# An antibody interface with a MoaD/ThiS family protein

The target is a MoaD/ThiS family protein from Pedobacter. Its site spans a strand, the loop that follows it and a helix, and the binder is an antibody Fv.

Target sequence: MKIKMYAVLKDYFPNTLEIASDIKAISELQKVLEDQNPSAKAILKLSRFAVDDAFVSLDFALKGGETISVIPPSSGG

Starting binder: VH: QVQLQHSGGGLEQPGGSLRISCAASGFSLDDFDTSWVRQAPGKGLQWVSTIFAGDDTTHYADSVRGRFTVSRDTSKNMVYLQMNSLRVEDTALYYCVKLNADESFWGQGTLVTVSS VL: DIQMTQSPATLSVSPGETVTLSCRASQSISKFLAWYRHKAGQAPMILVSGATKLASGAPARFSGSGYGTEFTLTITSLQSEDFAVYYCLQILLIPLTFGQGTKVEVK

The two are predicted to dock like this:
Amino acid sequence: MKIKMYAVLKDYFPNTLEIASDIKAISELQKVLEDQNPSAKAILKLSRFAVDDAFVSLDFALKGGETISVIPPSSGG
Amino acid sequence: QVQLQHSGGGLEQPGGSLRISCAASGFSLDDFDTSWVRQAPGKGLQWVSTIFAGDDTTHYADSVRGRFTVSRDTSKNMVYLQMNSLRVEDTALYYCVKLNADESFWGQGTLVTVSS
Amino acid sequence: DIQMTQSPATLSVSPGETVTLSCRASQSISKFLAWYRHKAGQAPMILVSGATKLASGAPARFSGSGYGTEFTLTITSLQSEDFAVYYCLQILLIPLTFGQGTKVEVK
């Protein structure tokens, strides 16, 4: 699956990550990203996830091969 | 019983092309990602490419990107590796495999030799 | 790319001994690590998936541990078929990367 990082998240991660593993839910993906860069933990917990251009909840089930967008909260800066 | 059966190896010249294949039995390729892994003489294991189940998304090691193409035919339950612009360093035993599975899903391997 | 580093490179031991092999990732791979045994002339065999889960058909003398960047494979009571090369593999991020291998040989 492909993970696209948006806005300030590009300071914490590459713009795109290619994940090969069988990640079952968005909550598991969030944990994986937090483990990759613990400094991003706070912003990741405030971020929204979109699967194929639709926002989804943390318990959204993944089949594999999706494109997932990670969108941090909108702020004045 | 799950099995992966190889075919199509052999000797080729640098710049040549070869297609190797792997037949799955006991399971459907619709249900499993398939990877190619190779081992050159005296070297360790090297990942070559993966084709994902469902959407057929493909990924390649940098050393083969643009030269190799992984594909599958689910109606025949076959995975293929088309190898173009072959180089001597592509000489290896090639395995088709389900990586990180709960049980071992490796084919027997097929030898590809590239020399002038 | 994630580098996987195995240690030791070679381990000389007697049958019946207990050994521990190490694998280190250059960045976190969470639980997404597999261990393989590769005997000459045979296909590699998966021993452990998901860092800690014994693979189906793998002997009970194998166990895996670790999370993040540090992983170990423990082999209790080595058997004759365990004198082989062992590989770790990270499967979190493309490109997938094997460690360079640990050779376990008879003393």
């Amino acid at each position: 699956m492909k993970i696209k990082m948006y806005a300030v998240l590009k300071d914490y991660f590459p713009n795109t990550l290619e994940i090969a593993s069988d990640i079952k839910a968005i909550s598991e993906l969030q944990k994986v990203l937090e483990d990759q860069n613990p400094s991003a933990k706070a912003i990741l917990k405030l971020s929204r996830f979109a699967v194929d251009d639709a926002f989804v909840s943390l318990d959204f089930a993944l089949k594999g091969g999706e494109t997932i967008s990670v969108i941090p909260p909108s702020s004045g800066g | 019983q799950v099995q992966l059966q190889h075919s199509g190896g052999g000797l080729e010249q640098p710049g040549g092309s070869l297609r190797i294949s792997c037949a799955a039995s006991g399971f459907s390729l619709d249900d499993f990602d398939t990877s190619w892994v190779r081992q050159a003489p005296g070297k360790g294991l090297q990942w070559v490419s993966t084709i994902f189940a469902g959407d057929d998304t493909t990924h390649y090691a940098d050393s083969v990107r643009g030269r190799f193409t992984v594909s599958r035919d689910t109606s025949k339950n076959m995975v293929y590796l088309q190898m173009n612009s072959l180089r001597v360093e592509d000489t290896a035993l090639y395995y088709c495999v389900k990586l990180n599975a709960d049980e071992s899903f490796w084919g027997q391997g097929t030898l590809v030799t590239v020399s002038s | 790319d994630i580098q996987m580093t195995q240690s030791p490179a070679t381990l000389s031991v007697s049958p019946g001994e207990t050994v521990t092999l190490s694998c280190r990732a250059s960045q976190s791979i969470s639980k997404f690590l597999a261990w393989y045994r590769h005997k000459a002339g045979q296909a590699p065999m998966i021993l452990v998936s998901g860092a800690t889960k014994l693979a189906s058909g793998a002997p009970a003398r194998f166990s895996g541990s670790g999370y993040g960047t540090e992983f170990t494979l423990t082999i209790t009571s080595l058997q004759s078929e365990d004198f082989a090369v062992y590989y770790c593999l990270q499967i979190l991020l493309i490109p997938l990367t094997f460690g360079q291998g640990t050779k376990v040989e008879v003393k």

Numbering runs sequentially along each chain, not by an antibody scheme. Nothing here is measured in a lab: structures and outcomes alike are computer predictions.

At the start, light-chain I91, L92 and I94 in CDR-L3 pair backbone to backbone with target S21, A20 and E18, respectively. CDR-L1 faces the helix, where light-chain S28, S30 and framework residue Y67 gather around target D35. Heavy-chain F52 and H59 rest on target A20 and E18. Each step modifies the template, meaning the best design so far, and is compared with it.

## CDR-H2 and the target strand

In what direction, if any, would heavy-chain T34S and D55S move predicted binding? No direction; it stays about level, and the template is kept. Position 34 has no steady target contact before or after, and the new S55 only grazes target G65, so both probably matter little to the interface.

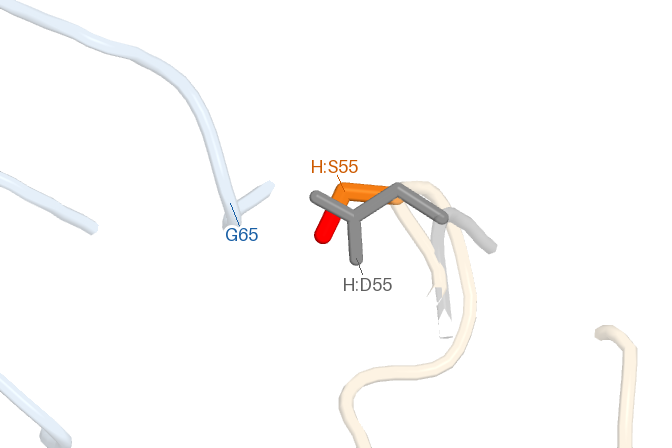
Heavy-chain D55S is shown near target G65, with the old side chain gray, the new one orange and the target blue. These views use one predicted model apiece and draw its polar contacts as dashes; only those that persist from model to model count as bonds in the text.

Which direction does predicted binding move with heavy-chain F52L and light-chain L93Y? Downward, so neither is kept. In the template, F52 rests on target A20, and L93 on target L17 and I19. The variant cannot be placed reliably, leaving open whether removing one ring or adding the other is responsible.

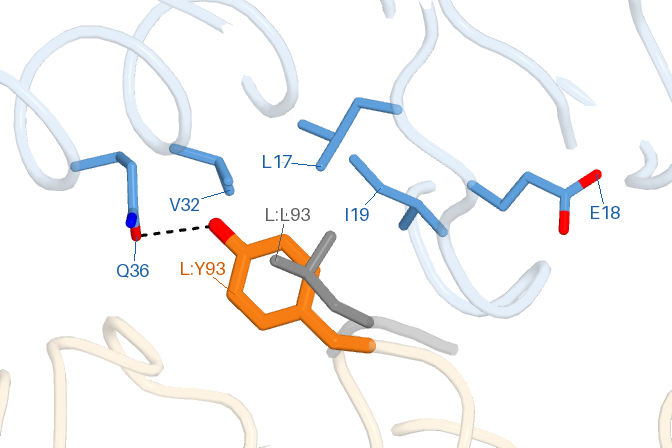
Light-chain L93Y is shown with target L17, E18, I19, V32 and Q36.

## CDR-L1 and the target helix

How would modelled binding shift if the binder took on light-chain I29K? It would likely weaken, and the template stands. I29 only brushes target Q36, and the variant has no dependable pose, so contacts explain little. A charged side chain may support the loop less well than a hydrophobic one.

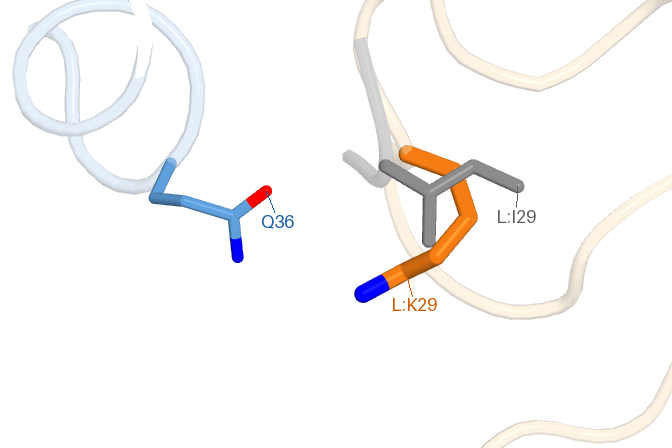
Light-chain I29K is shown with target Q36.

Is the light-chain S30H and L92V variant expected to bind less well than the template? Yes, much weaker binding is predicted, and both are dropped. S30 hydrogen-bonds to target D35, while L92 lies against target V32. Histidine may crowd the helix or valine fall short of it, but the variant's placement is uncertain.

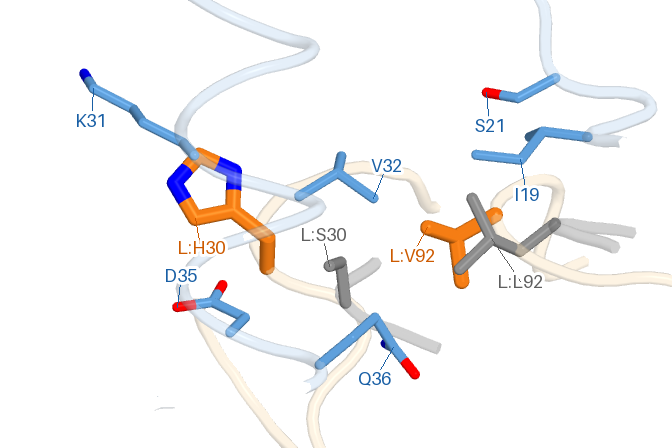
Light-chain S30H and L92V appear with target I19, S21, K31, V32, D35 and Q36.

In what direction, if any, would light-chain S30Y move predicted binding? Sharply downward, so serine stays. Although no reliable pose emerges, this step isolates position 30. Tyrosine also has a hydroxyl, but carries it on a long ring, suggesting that the bond to target D35 calls for a short side chain.

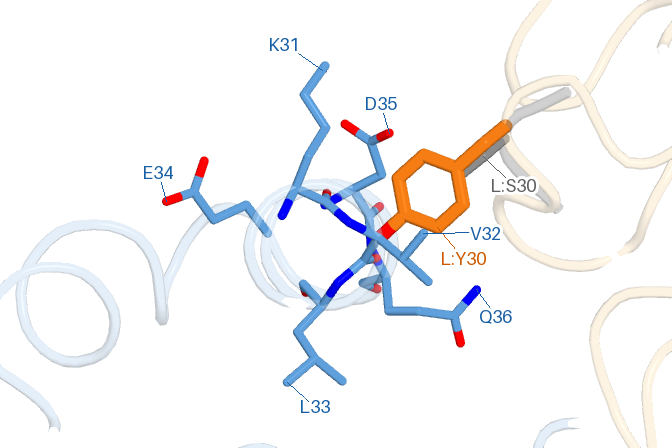
Light-chain S30Y is laid onto the template's pose beside target K31 through Q36.

Which direction does computed binding move with light-chain S30R and F32S? Far downward, and neither is retained. The changes remove the serine bonded to target D35 and the ring covering target S21 and I23. Arginine could in principle pair with aspartate, but there is no trustworthy pose in which to check.

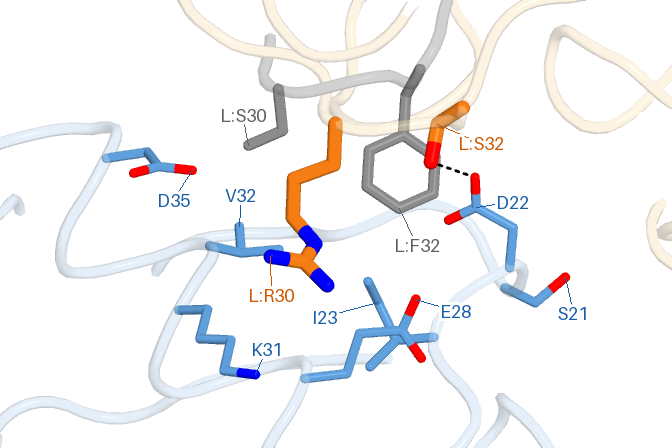
Light-chain S30R and F32S appear with target S21, I23, E28, V32 and D35.

How would predicted binding shift with light-chain Q27L, F32I and I91L? It would likely weaken greatly, leaving the template as it is. Beforehand, Q27 skims target Q36, F32 covers target S21 and I23, and I91 holds S21 through its backbone. Losing the broad ring is a plausible cost, though the new geometry is unresolved and no change is isolated.

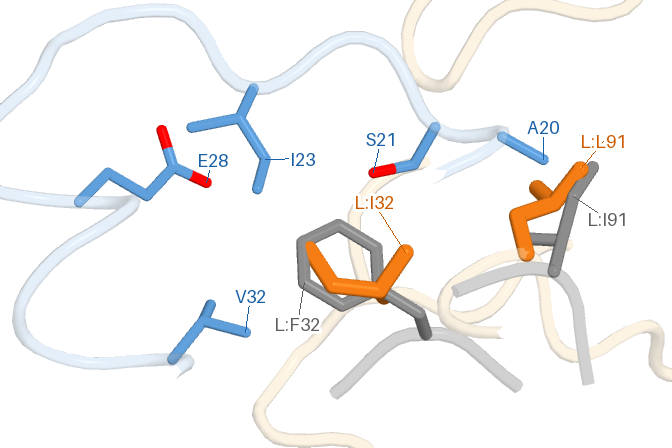
Light-chain F32I and I91L appear with target A20, S21, I23, E28 and V32.

## CDR-L3 and its neighbours

Is the light-chain I91L and L92S variant predicted to bind less well than the template? Yes, far weaker binding is expected, and the pair is discarded. The original residues bond to the backbone of target S21 and A20, and L92 also meets target V32. Small, polar serine may fail to replace that hydrophobic contact, but no firm pose confirms it.

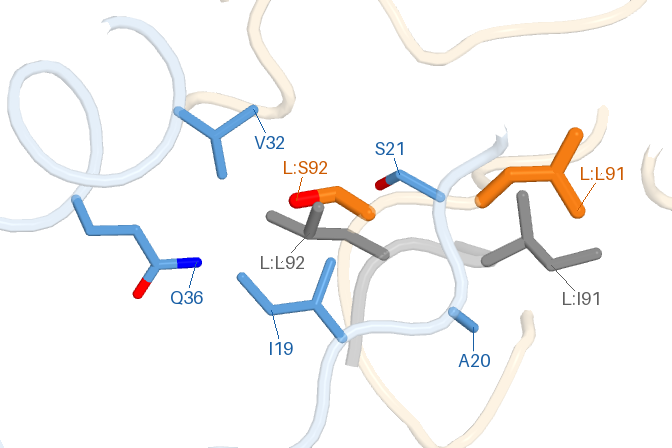
Light-chain I91L and L92S are drawn with target I19, A20, S21, V32 and Q36.

In what direction, if any, would light-chain I29L and F32Y move predicted binding? Upward, and both enter the template. Where F32 met target S21 and I23, Y32 meets S21 and V32 and hydrogen-bonds to target E28. Tyrosine keeps the ring while offering a donor to the carboxylate, which may explain the gain. L29 has no steady target contact but could help by shaping the loop.

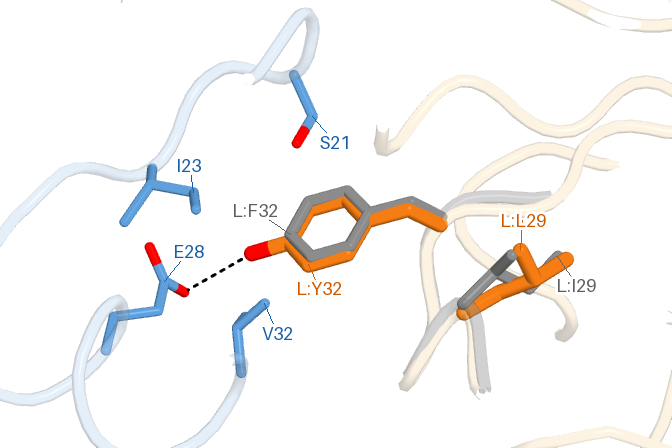
Light-chain I29L and F32Y are drawn with target S21, I23, E28 and V32.

Which direction does modelled binding move with light-chain L92M and L93M? Steeply downward, so the leucines stay. Both touch target I19 in the current template, and neither methionine does. M92 keeps target A20 and V32, M93 shifts to target L17, and both reach target Q36. Heavy-chain F52 also leaves target A20. Branched leucine may fit this hydrophobic patch better than flexible methionine.

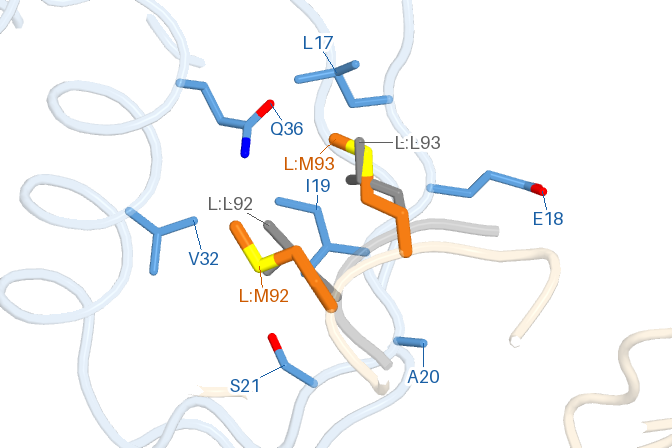
Light-chain L92M and L93M are shown with target L17 through S21, V32 and Q36.

How would computed binding shift if the binder took on light-chain I91V and L93S? It would likely fall a long way, and neither is adopted. I91 pairs with the backbone of target S21, and L93 leans on target I19. Shrinking both may strip away useful nonpolar surface, although the variant cannot be positioned with confidence.

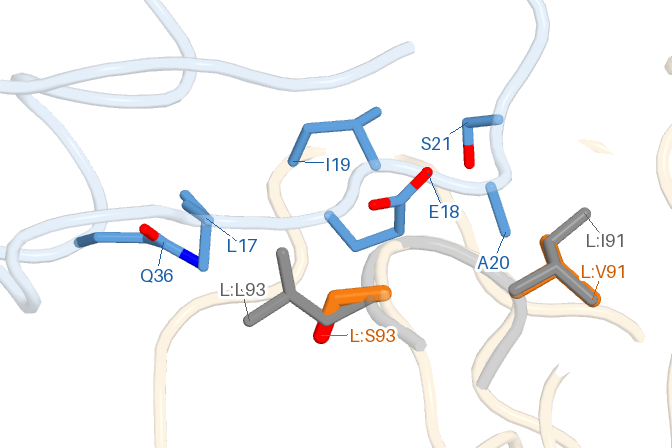
Light-chain I91V and L93S are shown with target L17 through S21 and Q36.

Is the variant with heavy-chain N100S and light-chain L29V and I91Y expected to bind less well than the template? No, comparable binding is predicted, and the template is unchanged. Y91 keeps the backbone bond to target S21 and adds packing there. However, S100 loses a faint touch on target D22, light-chain S30 its bond to target D35, and light-chain K31 its salt bridge to target E28. Position 29 still lacks steady contact. Gains and losses may cancel.

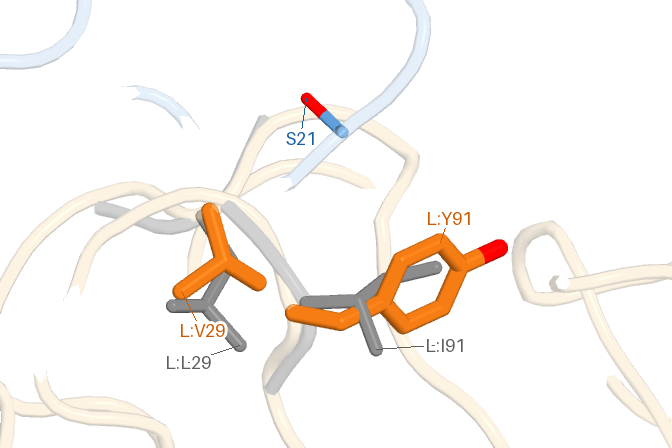
Light-chain I91Y and L29V are shown with target S21.

In what direction, if any, would light-chain K31Y and L92Y move predicted binding? Strongly downward, so both are set aside. The first removes the charge paired with target E28, and the second puts a large ring where leucine fits against target I19 and V32. Crowding is possible, but without a reliable pose the cause remains open.

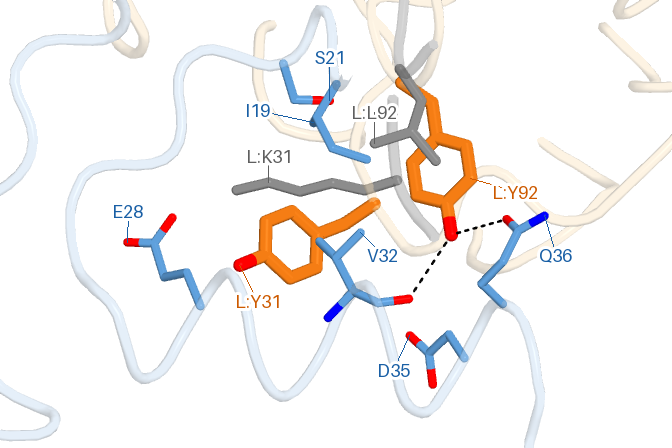
Light-chain K31Y and L92Y appear with target I19, S21, E28, V32, D35 and Q36.

Which direction does predicted binding move with light-chain I91Y alone? Upward, and it joins the template. Tyrosine preserves the backbone bond to target S21 and also lies against that residue, whose small size may suit a flat ring. The gain comes even though light-chain K31 loses its salt bridge to target E28 and light-chain L93 leaves target I19. Heavy-chain N100S, light-chain L29V or both apparently masked this benefit earlier.

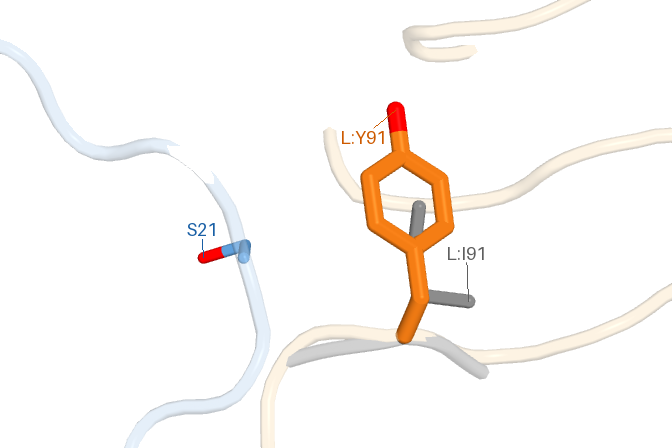
Light-chain I91Y is shown with target S21.

How would modelled binding shift with heavy-chain N100S and light-chain Y91I and I94L? It would likely weaken a great deal, and none is kept. In this template N100 hydrogen-bonds to the backbone of target A20, whereas the shorter serine merely grazes target D22. I91 gives up the packing on target S21, undoing the previous gain, while L94 keeps the contacts with target E18 and A20. Light-chain Y32 and L93 regain target V32 and I19, evidently without compensating.

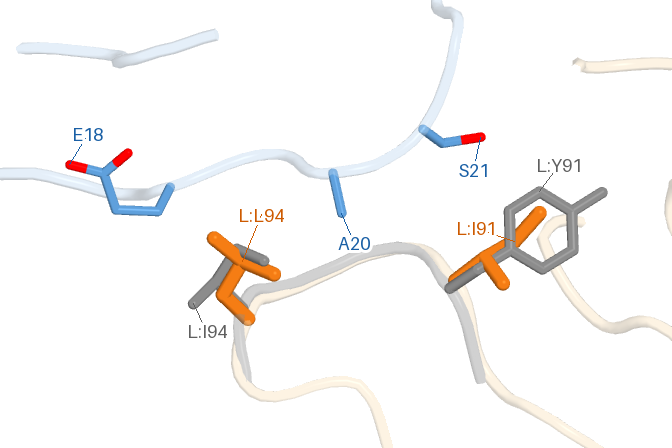
Light-chain Y91I and I94L appear with target E18, A20 and S21.

## The helix contacts and surrounding loops

Is the light-chain S30R variant expected to bind less well than the template? Yes, much weaker binding is predicted, so S30 remains. Arginine replaces the hydrogen bond to target D35 with a salt bridge and reaches target K31 and V32. Yet light-chain S28 and Y67 both lose their hold on D35. The long side chain seems to disrupt a network worth more than its own new contacts.

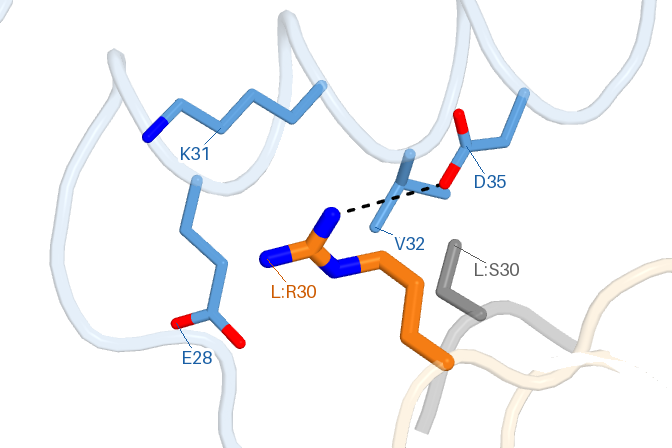
Light-chain S30R is drawn with target E28, K31, V32 and D35.

In what direction, if any, would light-chain S28K move computed binding? Far downward, and the template holds. The backbone bond to target Q36 survives, but lysine loses serine's close fit against target D35 and forms no salt bridge. Heavy-chain H59 gains a hydrogen bond to target E18 while heavy-chain F52 leaves target A20. Small size appears to count for more here than complementary charge.

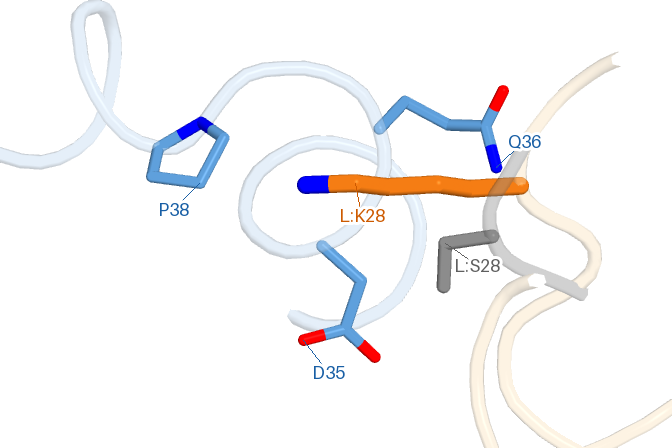
Light-chain S28K is drawn with target D35, Q36 and P38.

Which direction does predicted binding move with heavy-chain A101G and light-chain A51G and I94M? Upward, and all are carried forward. Like isoleucine, M94 bonds to the backbone of target E18 and rests on E18 and A20. Neither alanine had steady contact; G101 now brushes target D22, while G51 stays clear. Elsewhere, light-chain Q27 gains a hydrogen bond to target Q36, and light-chain L93 returns to target I19. Added flexibility may let the loops settle, but no single change can be credited.

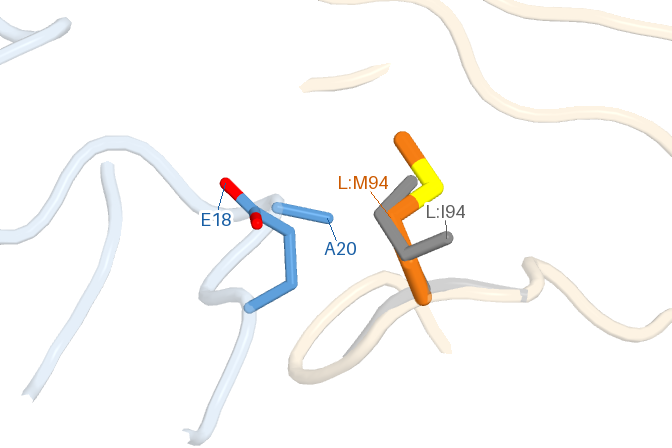
Light-chain I94M is drawn with target E18 and A20.

## The interface as a whole

This last template is the best overall, with a confidently modelled interface and far better predicted binding than the start. It carries heavy-chain A101G and light-chain I29L, F32Y, A51G, I91Y and I94M.

Final binder: VH: QVQLQHSGGGLEQPGGSLRISCAASGFSLDDFDTSWVRQAPGKGLQWVSTIFAGDDTTHYADSVRGRFTVSRDTSKNMVYLQMNSLRVEDTALYYCVKLNGDESFWGQGTLVTVSS VL: DIQMTQSPATLSVSPGETVTLSCRASQSLSKYLAWYRHKAGQAPMILVSGGTKLASGAPARFSGSGYGTEFTLTITSLQSEDFAVYYCLQYLLMPLTFGQGTKVEVK

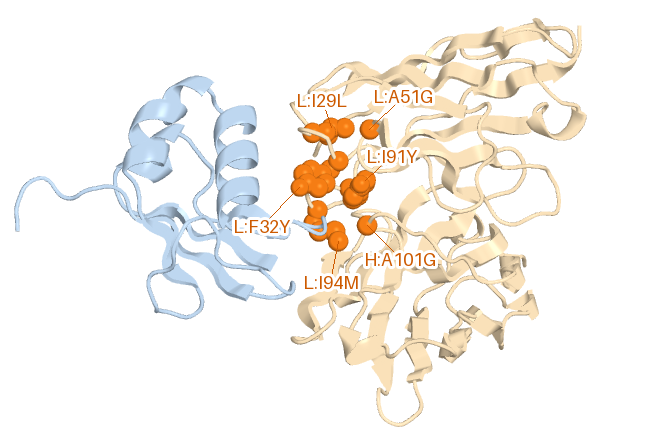
The final complex shows the target in pale blue and the binder in pale orange, with side chains that differ from the start as orange spheres.

The predictions favor an interface carried mainly by the light chain, with CDR-L3 paired to the backbone of target E18, A20 and S21. Tyrosine at light-chain 91 is the one gain traced to a single change. Leucine is favored at light-chain 92 and 93, against hydrophobic target V32 and I19, while methionine or isoleucine serves at 94. Heavy-chain F52 and H59 flank the strand at target E18.

In CDR-L1, the predictions favor small serines at light-chain 28 and 30, sharing target D35 with light-chain Y67. They also lean toward a hydrophobic residue at light-chain 29 and an aromatic ring at 32. The final Y32 covers target S21 and I23 without its earlier bond to E28, so the ring is the more constant feature.

The changes to avoid are long or bulky side chains at light-chain 28 and 30, even ones whose charge complements target D35, and lysine at 29. Removing the ring at light-chain 32 or replacing the leucines at 92 and 93 also looks unfavorable, though that evidence comes only from combined changes.